The target was the ribonuclease P protein component.

Target sequence: MGLSFPKKEKLKSKKLIDQLFVEGKSVSNYPIKLIYLKTELPFDVPVQAGFTVPKKNFKSAVKRNRIKRLMRESYRLNKALVFNNSKGSFAFLFLYLGKEMPDYSLVEKNLKAALHKFKKKIEDE

Starting nanobody (VHH), numbered sequentially along the chain: QVQLQESGGGLVQPGGSLRLSCAASGFNFEHEDMYWVRQAPEKGLEWVSTIHSFMDATVYKESVKGRFTVSRDNAKNTLYLQMNSLKPEDAAQYYCATDIDPRNPENSGYRGQGTQVTVSS

Backbone model:
């Protein structure tokens, strides 16, 4: 399993992002929330992932971009947990809901925990 | 233990209004998405509305959009559904819920006992 995060794996579709908010299911390990939706993707990849930080918690774009980078790095290094699933393809949206700037350790711990919760949820379905 | 208790149902005439409440306990309400679902006689459980834990973003089933408003009060661990311009087809047992799949709400998650909404002239 490669540790890259190529363009094909990046969630960019406004339609899919809107569907995530309407139909998506979620798991949380505060301060990380994962919204996911089982759906066909435009490329032959098991997951497309996106990352967001609410503006009301962080007004500085520099801070929001730093948090997004921490989440992307954490996902990239841990995506193997979800890439070999037998349940189909998924759109992912990760949200950082904390109010304080995190370090990488905090983000990785909780993002990894959210991925494990996702695995358990889809195995039970 | 997750506990959800709905209230505020009743009988109204078409065009009338009701406000449903849901008292929640046994989980971190502020961090969970909350849902309203309903079941009419001889029908399956149907998703009505979502309020997300982030930014209080709201989503509605198309047939209730513009008539229903979901809201939450995190300090009181309470979820609300304001129902305006009620129609006979809105008559159902209404449940608040968490940890459900909106596309298949009966398959998992938690919901309360429900509260009955009846719409008749």
């Amino acid at each position: 399993m490669g540790l890259s995060f190529p363009k094909k794996e990046k969630l960019k579709s406004k339609k899919l992002i809107d569907q995530l908010f309407v139909e998506g299911k979620s798991v949380s390990n505060y301060p990380i929330k994962l919204i996911y939706l089982k759906t066909e993707l435009p490329f032959d990849v098991p997951v497309q992932a996106g990352f967001t930080v609410p503006k009301k918690n962080f007004k500085s774009a520099v801070k929001r971009n730093r948090i997004k980078r921490l989440m992307r790095e954490s996902y990239r290094l841990n995506k193997a947990l979800v890439f070999n699933n037998s349940k189909g393809s998924f759109a992912f949206l990760f949200l950082y809901l904390g109010k304080e700037m995190p370090d990488y350790s905090l983000v990785e711990k909780n993002l990894k925990a959210a991925l494990h919760k996702f695995k358990k949820k889809i195995e039970d379905e | 233990q997750v506990q959800l208790q709905e209230s505020g149902g009743g009988l109204v005439q078409p065009g009338g209004s009701l406000r449903l409440s849901c008292a929640a306990s046994g989980f971190n309400f502020e961090h969970e998405d909350m849902y309203w679902v309903r079941q009419a006689p001889e029908k399956g459980l149907e998703w009505v509305s979502t309020i997300h834990s982030f930014m209080d973003a709201t989503v509605y089933k198309e047939s209730v959009k513009g008539r229903f408003t979901v809201s939450r009060d995190n300090a009181k661990n309470t979820l609300y559904l304001q129902m305006n311009s009620l129609k006979p087809e809105d008559a159902a047992q209404y449940y608040c819920a968490t940890d459900i799949d909106p596309r298949n709400p009966e398959n998992s998650g938690y919901r309360g006992q429900g509260t009955q909404v009846t719409v008749s002239s």

Nothing was measured in a lab: every structure and outcome here was a computed prediction.

## Candidate 1: P102->N + R103->E

With P102->N + R103->E applied to the starting nanobody, the first parent, predicted binding went down. Both CDR3 residues had rested against target E23. Binder R103 had also formed a salt bridge with it, lain against target L37 and hydrogen-bonded to the backbone of target K38. The candidate could not be placed reliably, so its contacts were unknown. Glutamate beside the acidic E23 probably turned attraction into repulsion, though losing proline's rigidity may also have mattered.

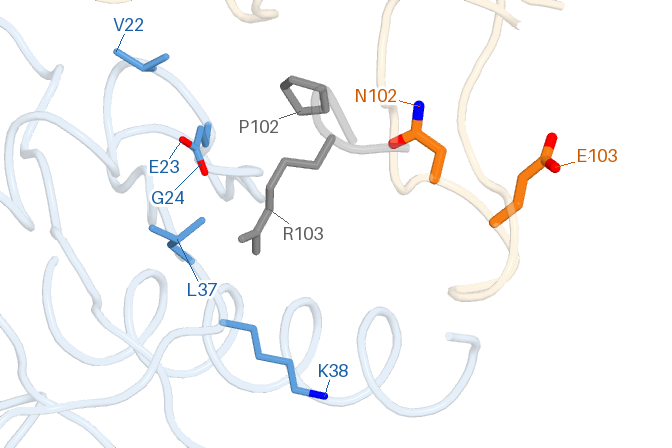
P102->N + R103->E laid onto the parent's pose near target E23, L37 and K38, with old side chains gray, new ones orange and target residues blue. Here and below, any dashes link polar atoms that lie close in one sampled model; the discussion ignores those that don't recur across predictions.

## Candidate 2: S53->D + D99->Y

Against the parent, S53->D + D99->Y lowered predicted affinity. S53 in CDR2 had hydrogen-bonded to target K33, and D99 in CDR3 had formed a salt bridge with target K121. No dependable complex emerged. Aspartate could in principle pair with a lysine, whereas tyrosine could not keep a salt bridge, making D99->Y the likelier, though unproven, cause.

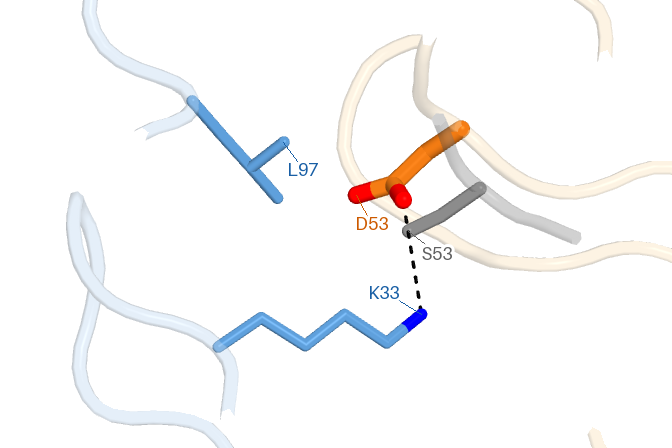
S53->D beside target K33 and L97.

## Candidate 3: Y35->F

When Y35->F was modeled, the complex was essentially unaffected. This CDR1 tyrosine had only grazed target G24, and phenylalanine made no lasting contact. The hydroxyl appeared to contribute little, and the parent was kept.

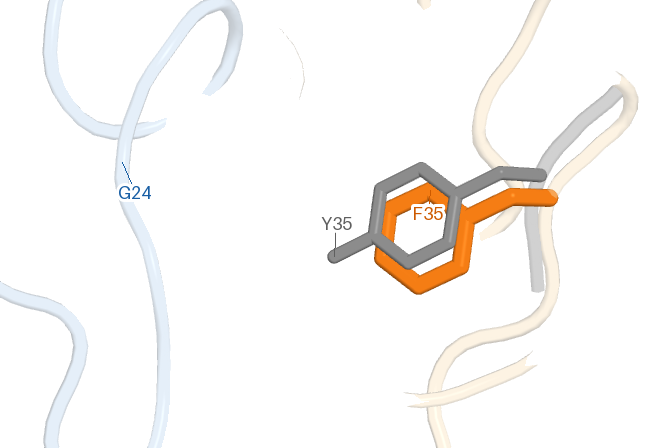
Y35->F near target G24.

## Candidate 4: D99->Y + S108->E

With D99->Y + S108->E, predicted affinity fell. The mutations replaced two CDR3 residues that held target lysines, D99 by its salt bridge to K121 and S108 by a hydrogen bond to K25. The new arrangement was uncertain. Glutamate might have suited K25, so suspicion again fell on D99->Y, without isolating it.

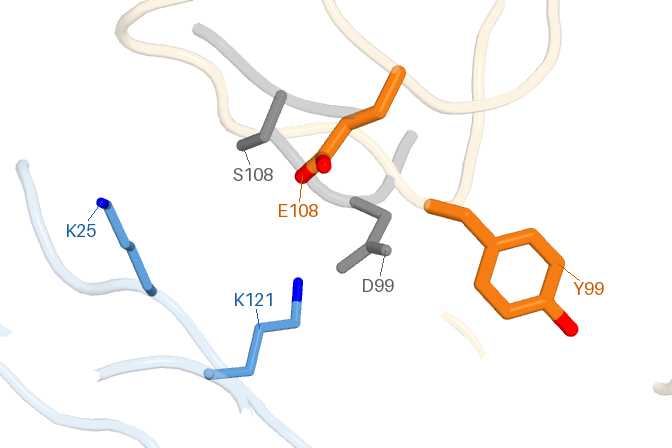
D99->Y + S108->E with target K25 and K121.

## Candidate 5: V59->Y + R103->Q

After V59->Y + R103->Q was applied, predicted binding stayed about flat, and neither mutation was kept. Q103 still leaned on target E23 but lost arginine's salt bridge and its contacts with target L37 and K38. Binder D33 also lost its hydrogen bond to target S26. In CDR2, Y59 kept valine's contact with target V22 and reached target F21, as binder M55 now did too. Added hydrophobic packing may have offset the polar losses.

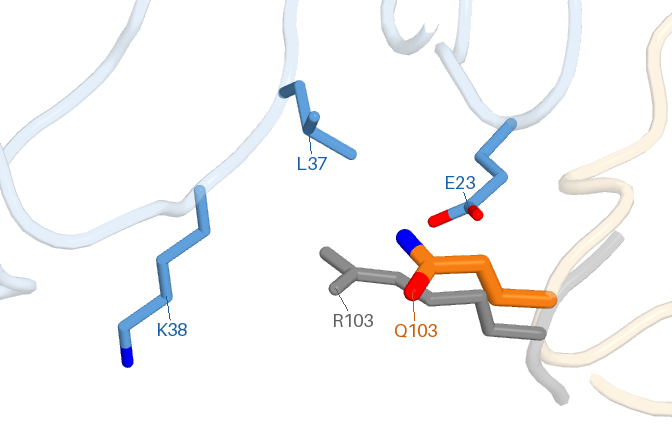
R103->Q beside target E23, L37 and K38.

## Candidate 6: S108->R

Relative to the parent, S108->R kept computed affinity near baseline and was not carried forward. Serine's hydrogen bond to target K25 gave way to packing against that lysine, a hydrogen bond to target Y36 and a salt bridge with target E125. However, arginine also brought positive charge close to target K25 and K121, which plausibly canceled the gains.

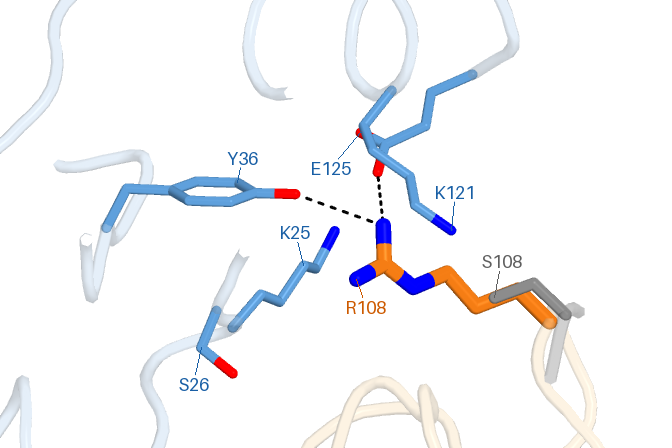
S108->R among target K25, Y36, K121 and E125.

## Candidate 7: I100->T + R103->K

When I100->T + R103->K was modeled, the complex was destabilized. I100 in CDR3 had only brushed target K25, while R103 had engaged target E23, L37 and K38. No clear binding geometry remained. Lysine preserved the charge but lacked arginine's reach and broad hydrogen-bonding group. That was a possible explanation, although the threonine could have contributed.

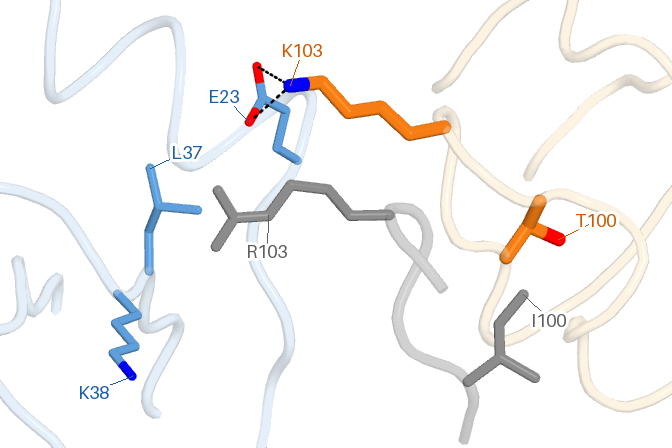
I100->T + R103->K with target E23, L37 and K38.

## Candidate 8: S53->G + D99->Y

With S53->G + D99->Y, expected affinity dropped. Glycine removed the hydroxyl that had bonded to target K33, and tyrosine removed the charge paired with target K121. The binder's placement became unreliable, and either loss could have been responsible.

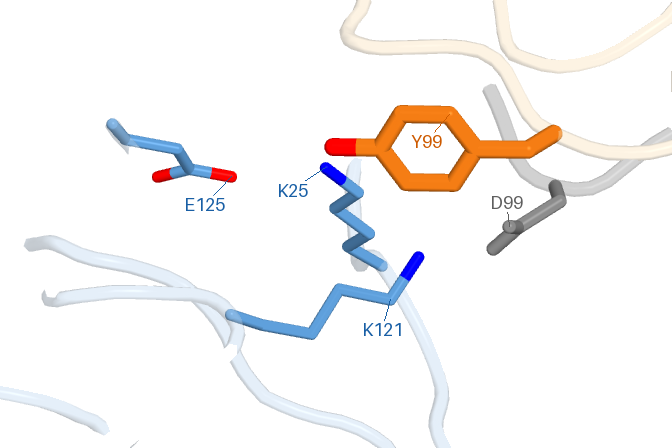
D99->Y laid onto the parent's pose near target K25, K121 and E125.

## Candidate 9: V59->L

With V59->L applied alone, predicted binding went down. Valine had sat against target V22, and the leucine candidate gave no trustworthy complex. Size alone was an unlikely cause, since the larger tyrosine had fitted in candidate 5. The contacts did not explain this result.

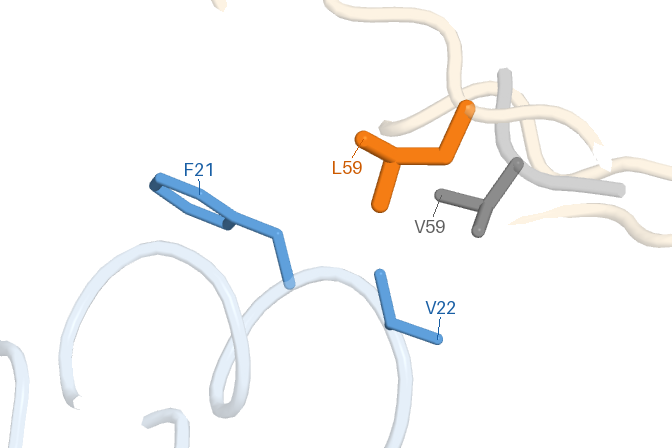
V59->L beside target F21 and V22.

## Candidate 10: R103->N

Compared with the parent, R103->N lowered predicted affinity. The new contacts could not be assigned, but short, neutral asparagine could not form the salt bridge with target E23 and probably fell short of target L37 and K38. This single mutation supported a role for R103, and suggested that glutamine's extra length or the accompanying Y59 had cushioned candidate 5.

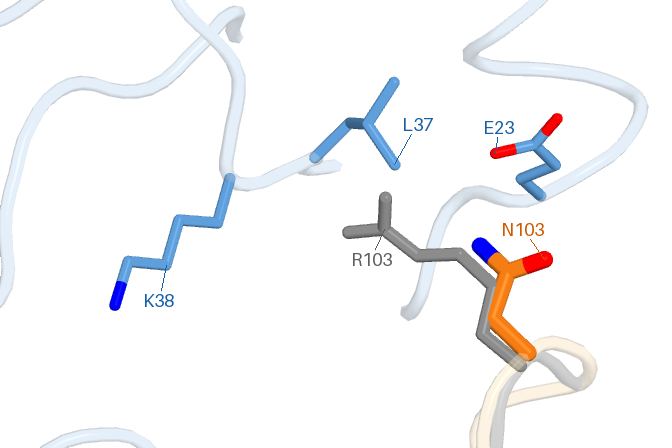
R103->N laid onto the parent's pose near target E23, L37 and K38.

## Candidate 11: H31->E + M55->Y

Modeling H31->E + M55->Y gave a less stable complex. H31 in CDR1 had lain against target Y30, and M55 in CDR2 against target P54, both in target loops. The candidate found no well-defined position. Glutamate may have been a poor partner for an aromatic ring, or tyrosine too bulky beside the proline.

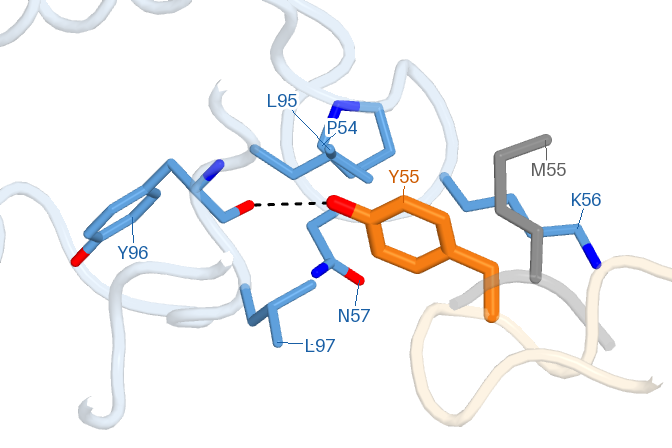
M55->Y near target P54, K56, L95 and L97.

## Candidate 12: M55->I

With M55->I, predicted affinity rose, and this candidate became the parent. Isoleucine kept the contact with target P54 and added target F21 and L95. Next door, binder F54 left target F21, I35 and L95 and picked up target Y30. A compact, branched side chain seemed to suit this hydrophobic patch better than flexible methionine, taking over some of its neighbor's packing.

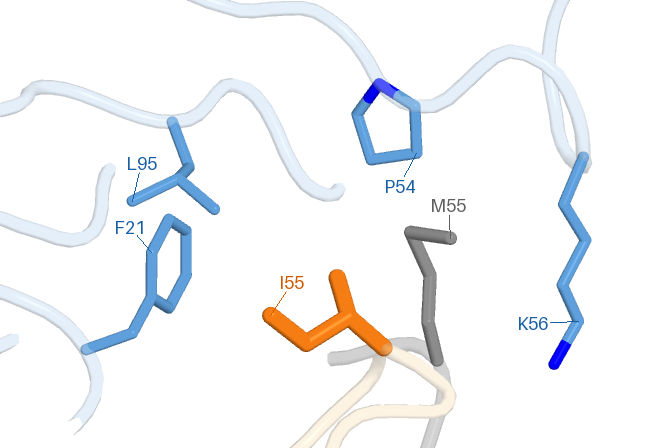
M55->I among target F21, P54, K56 and L95.

## Candidate 13: H31->Y + A57->L

Once H31->Y + A57->L was applied to the new parent, predicted binding stayed roughly level, and the pair was not retained. Where histidine had packed against target Y30, tyrosine only skimmed target S28 and Y30. Binder S53 gained a backbone hydrogen bond to target K33. In CDR2, A57 had made no lasting contact and L57 reached target F21, but binder I55 lost target F21 and P54. The packing appeared to have been redistributed with little net benefit.

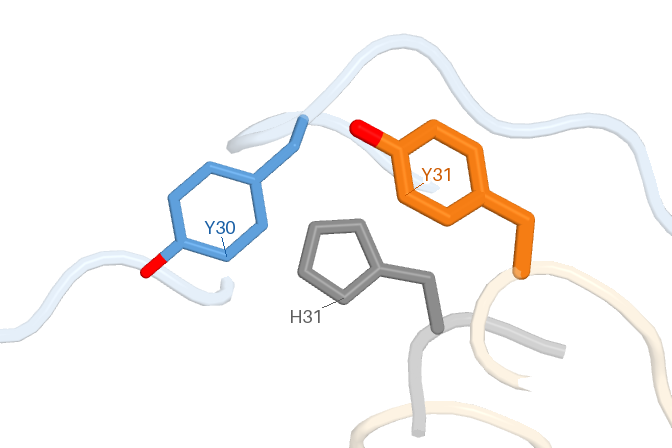
H31->Y beside target Y30.

## Candidate 14: S53->W + I100->Q

With the parent as the baseline, S53->W + I100->Q sharply lowered predicted affinity. Serine had hydrogen-bonded to target K33, whereas isoleucine had hardly met target K25. No reliable complex formed in the model. Tryptophan probably crowded a site suited to a small polar residue, though an effect of glutamine on CDR3 could not be excluded.

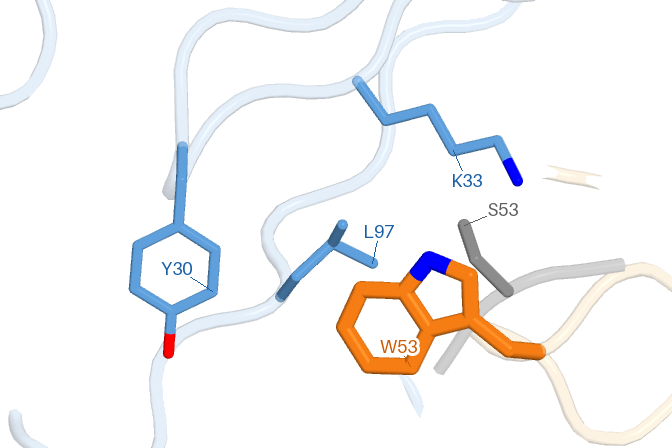
S53->W laid onto the parent's pose near target Y30, K33 and L97.

## Candidate 15: H31->Y + F54->G

When H31->Y + F54->G was modeled, the complex was greatly stabilized, and both mutations joined I55 in the parent. Y31 packed against target Y30 and made a backbone hydrogen bond to target S28, while binder S53 gained one to target K33. F54 had rested on target Y30 and L97, but G54 merely grazed L97.

Since Y31 had brought no net gain in candidate 13, removing the phenylalanine ring may have freed room for it at Y30, or glycine may have let CDR2 settle. Neither mutation was tested alone, so the credit belonged to the pair.

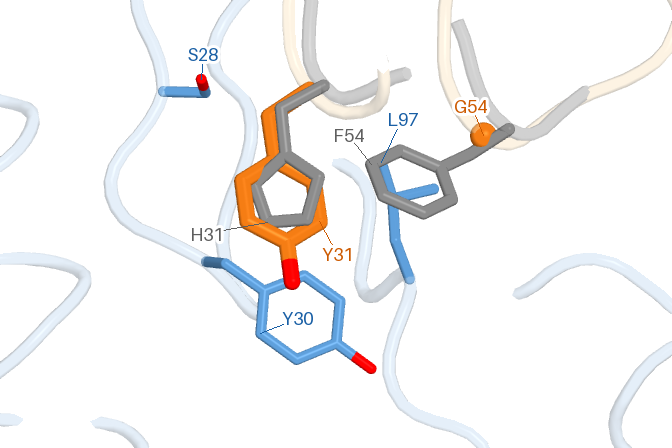
H31->Y + F54->G with target S28, Y30 and L97.

## Candidate 16: V59->Y + I100->L

With V59->Y + I100->L, computed affinity rose, and both were carried forward. Y59 covered target F21 as well as V22, although binder framework residue W47 lost its contact with V22. L100, like isoleucine, only brushed target K25. Broader aromatic packing on the target helix was the likelier explanation, but the two effects were not separated.

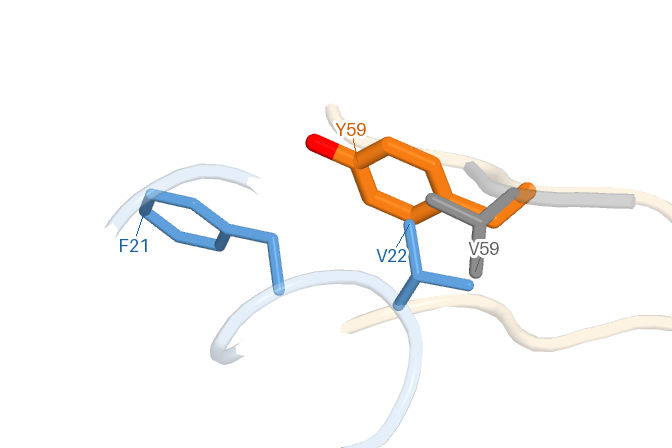
V59->Y beside target F21 and V22.

## Candidate 17: S53->R + D101->N

When S53->R + D101->N was applied, predicted binding went down steeply. S53 had held target K33 through both side-chain and backbone hydrogen bonds, while D101 in CDR3 had lightly touched target E23 and K25. The candidate could not be positioned with confidence. A long, positive arginine beside K33 probably caused crowding and repulsion, and losing the negative charge near K25 may have added to it.

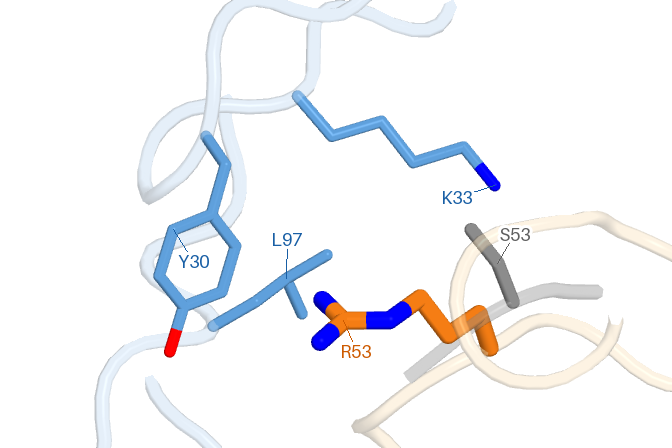
S53->R near target Y30, K33 and L97.

## What the predictions favored

The best design was candidate 16, carrying H31->Y + F54->G + M55->I + V59->Y + I100->L. Its predicted binding was far better than that of the starting nanobody, and its interface was modeled with confidence.

Final sequence: QVQLQESGGGLVQPGGSLRLSCAASGFNFEYEDMYWVRQAPEKGLEWVSTIHSGIDATYYKESVKGRFTVSRDNAKNTLYLQMNSLKPEDAAQYYCATDLDPRNPENSGYRGQGTQVTVSS

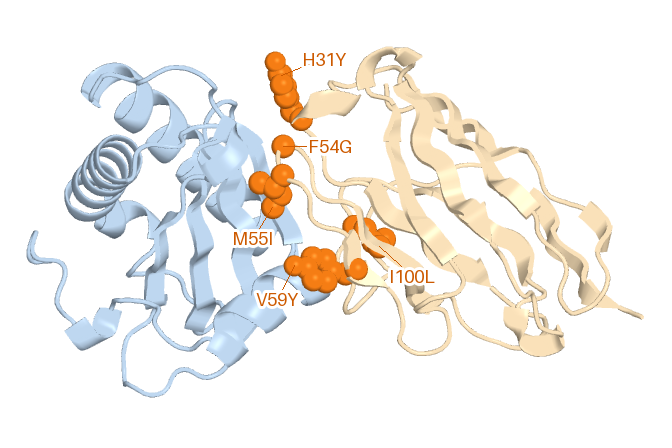
The whole final complex, with the target pale blue, the binder pale orange and side chains that differed from the start as orange spheres.

The predictions favored hydrophobic cover around target F21: a branched isoleucine at binder position 55, also reaching target P54 and L95, and a tyrosine at 59, also resting on target V22. Binder H52 packed against F21 and hydrogen-bonded to its backbone. At target S28 and Y30, the preferred combination was binder Y31 with glycine at 54.

Around this packing, the predictions favored complementary polar groups. Small binder S53 hydrogen-bonded to target K33, and binder D33 engaged target S26 and K33. Acidic binder D56 and D99 paired with target K56 and K121, respectively. Binder P102 and R103 met target E23, with the arginine extending to target L37 and K38.

The changes to avoid were asparagine at binder position 103, leucine at 59 and, on evidence from paired mutations only, bulky residues at 53 and tyrosine in place of D99. Extra contacts appeared to offer little when they displaced existing packing or put positive charge beside the target's lysines.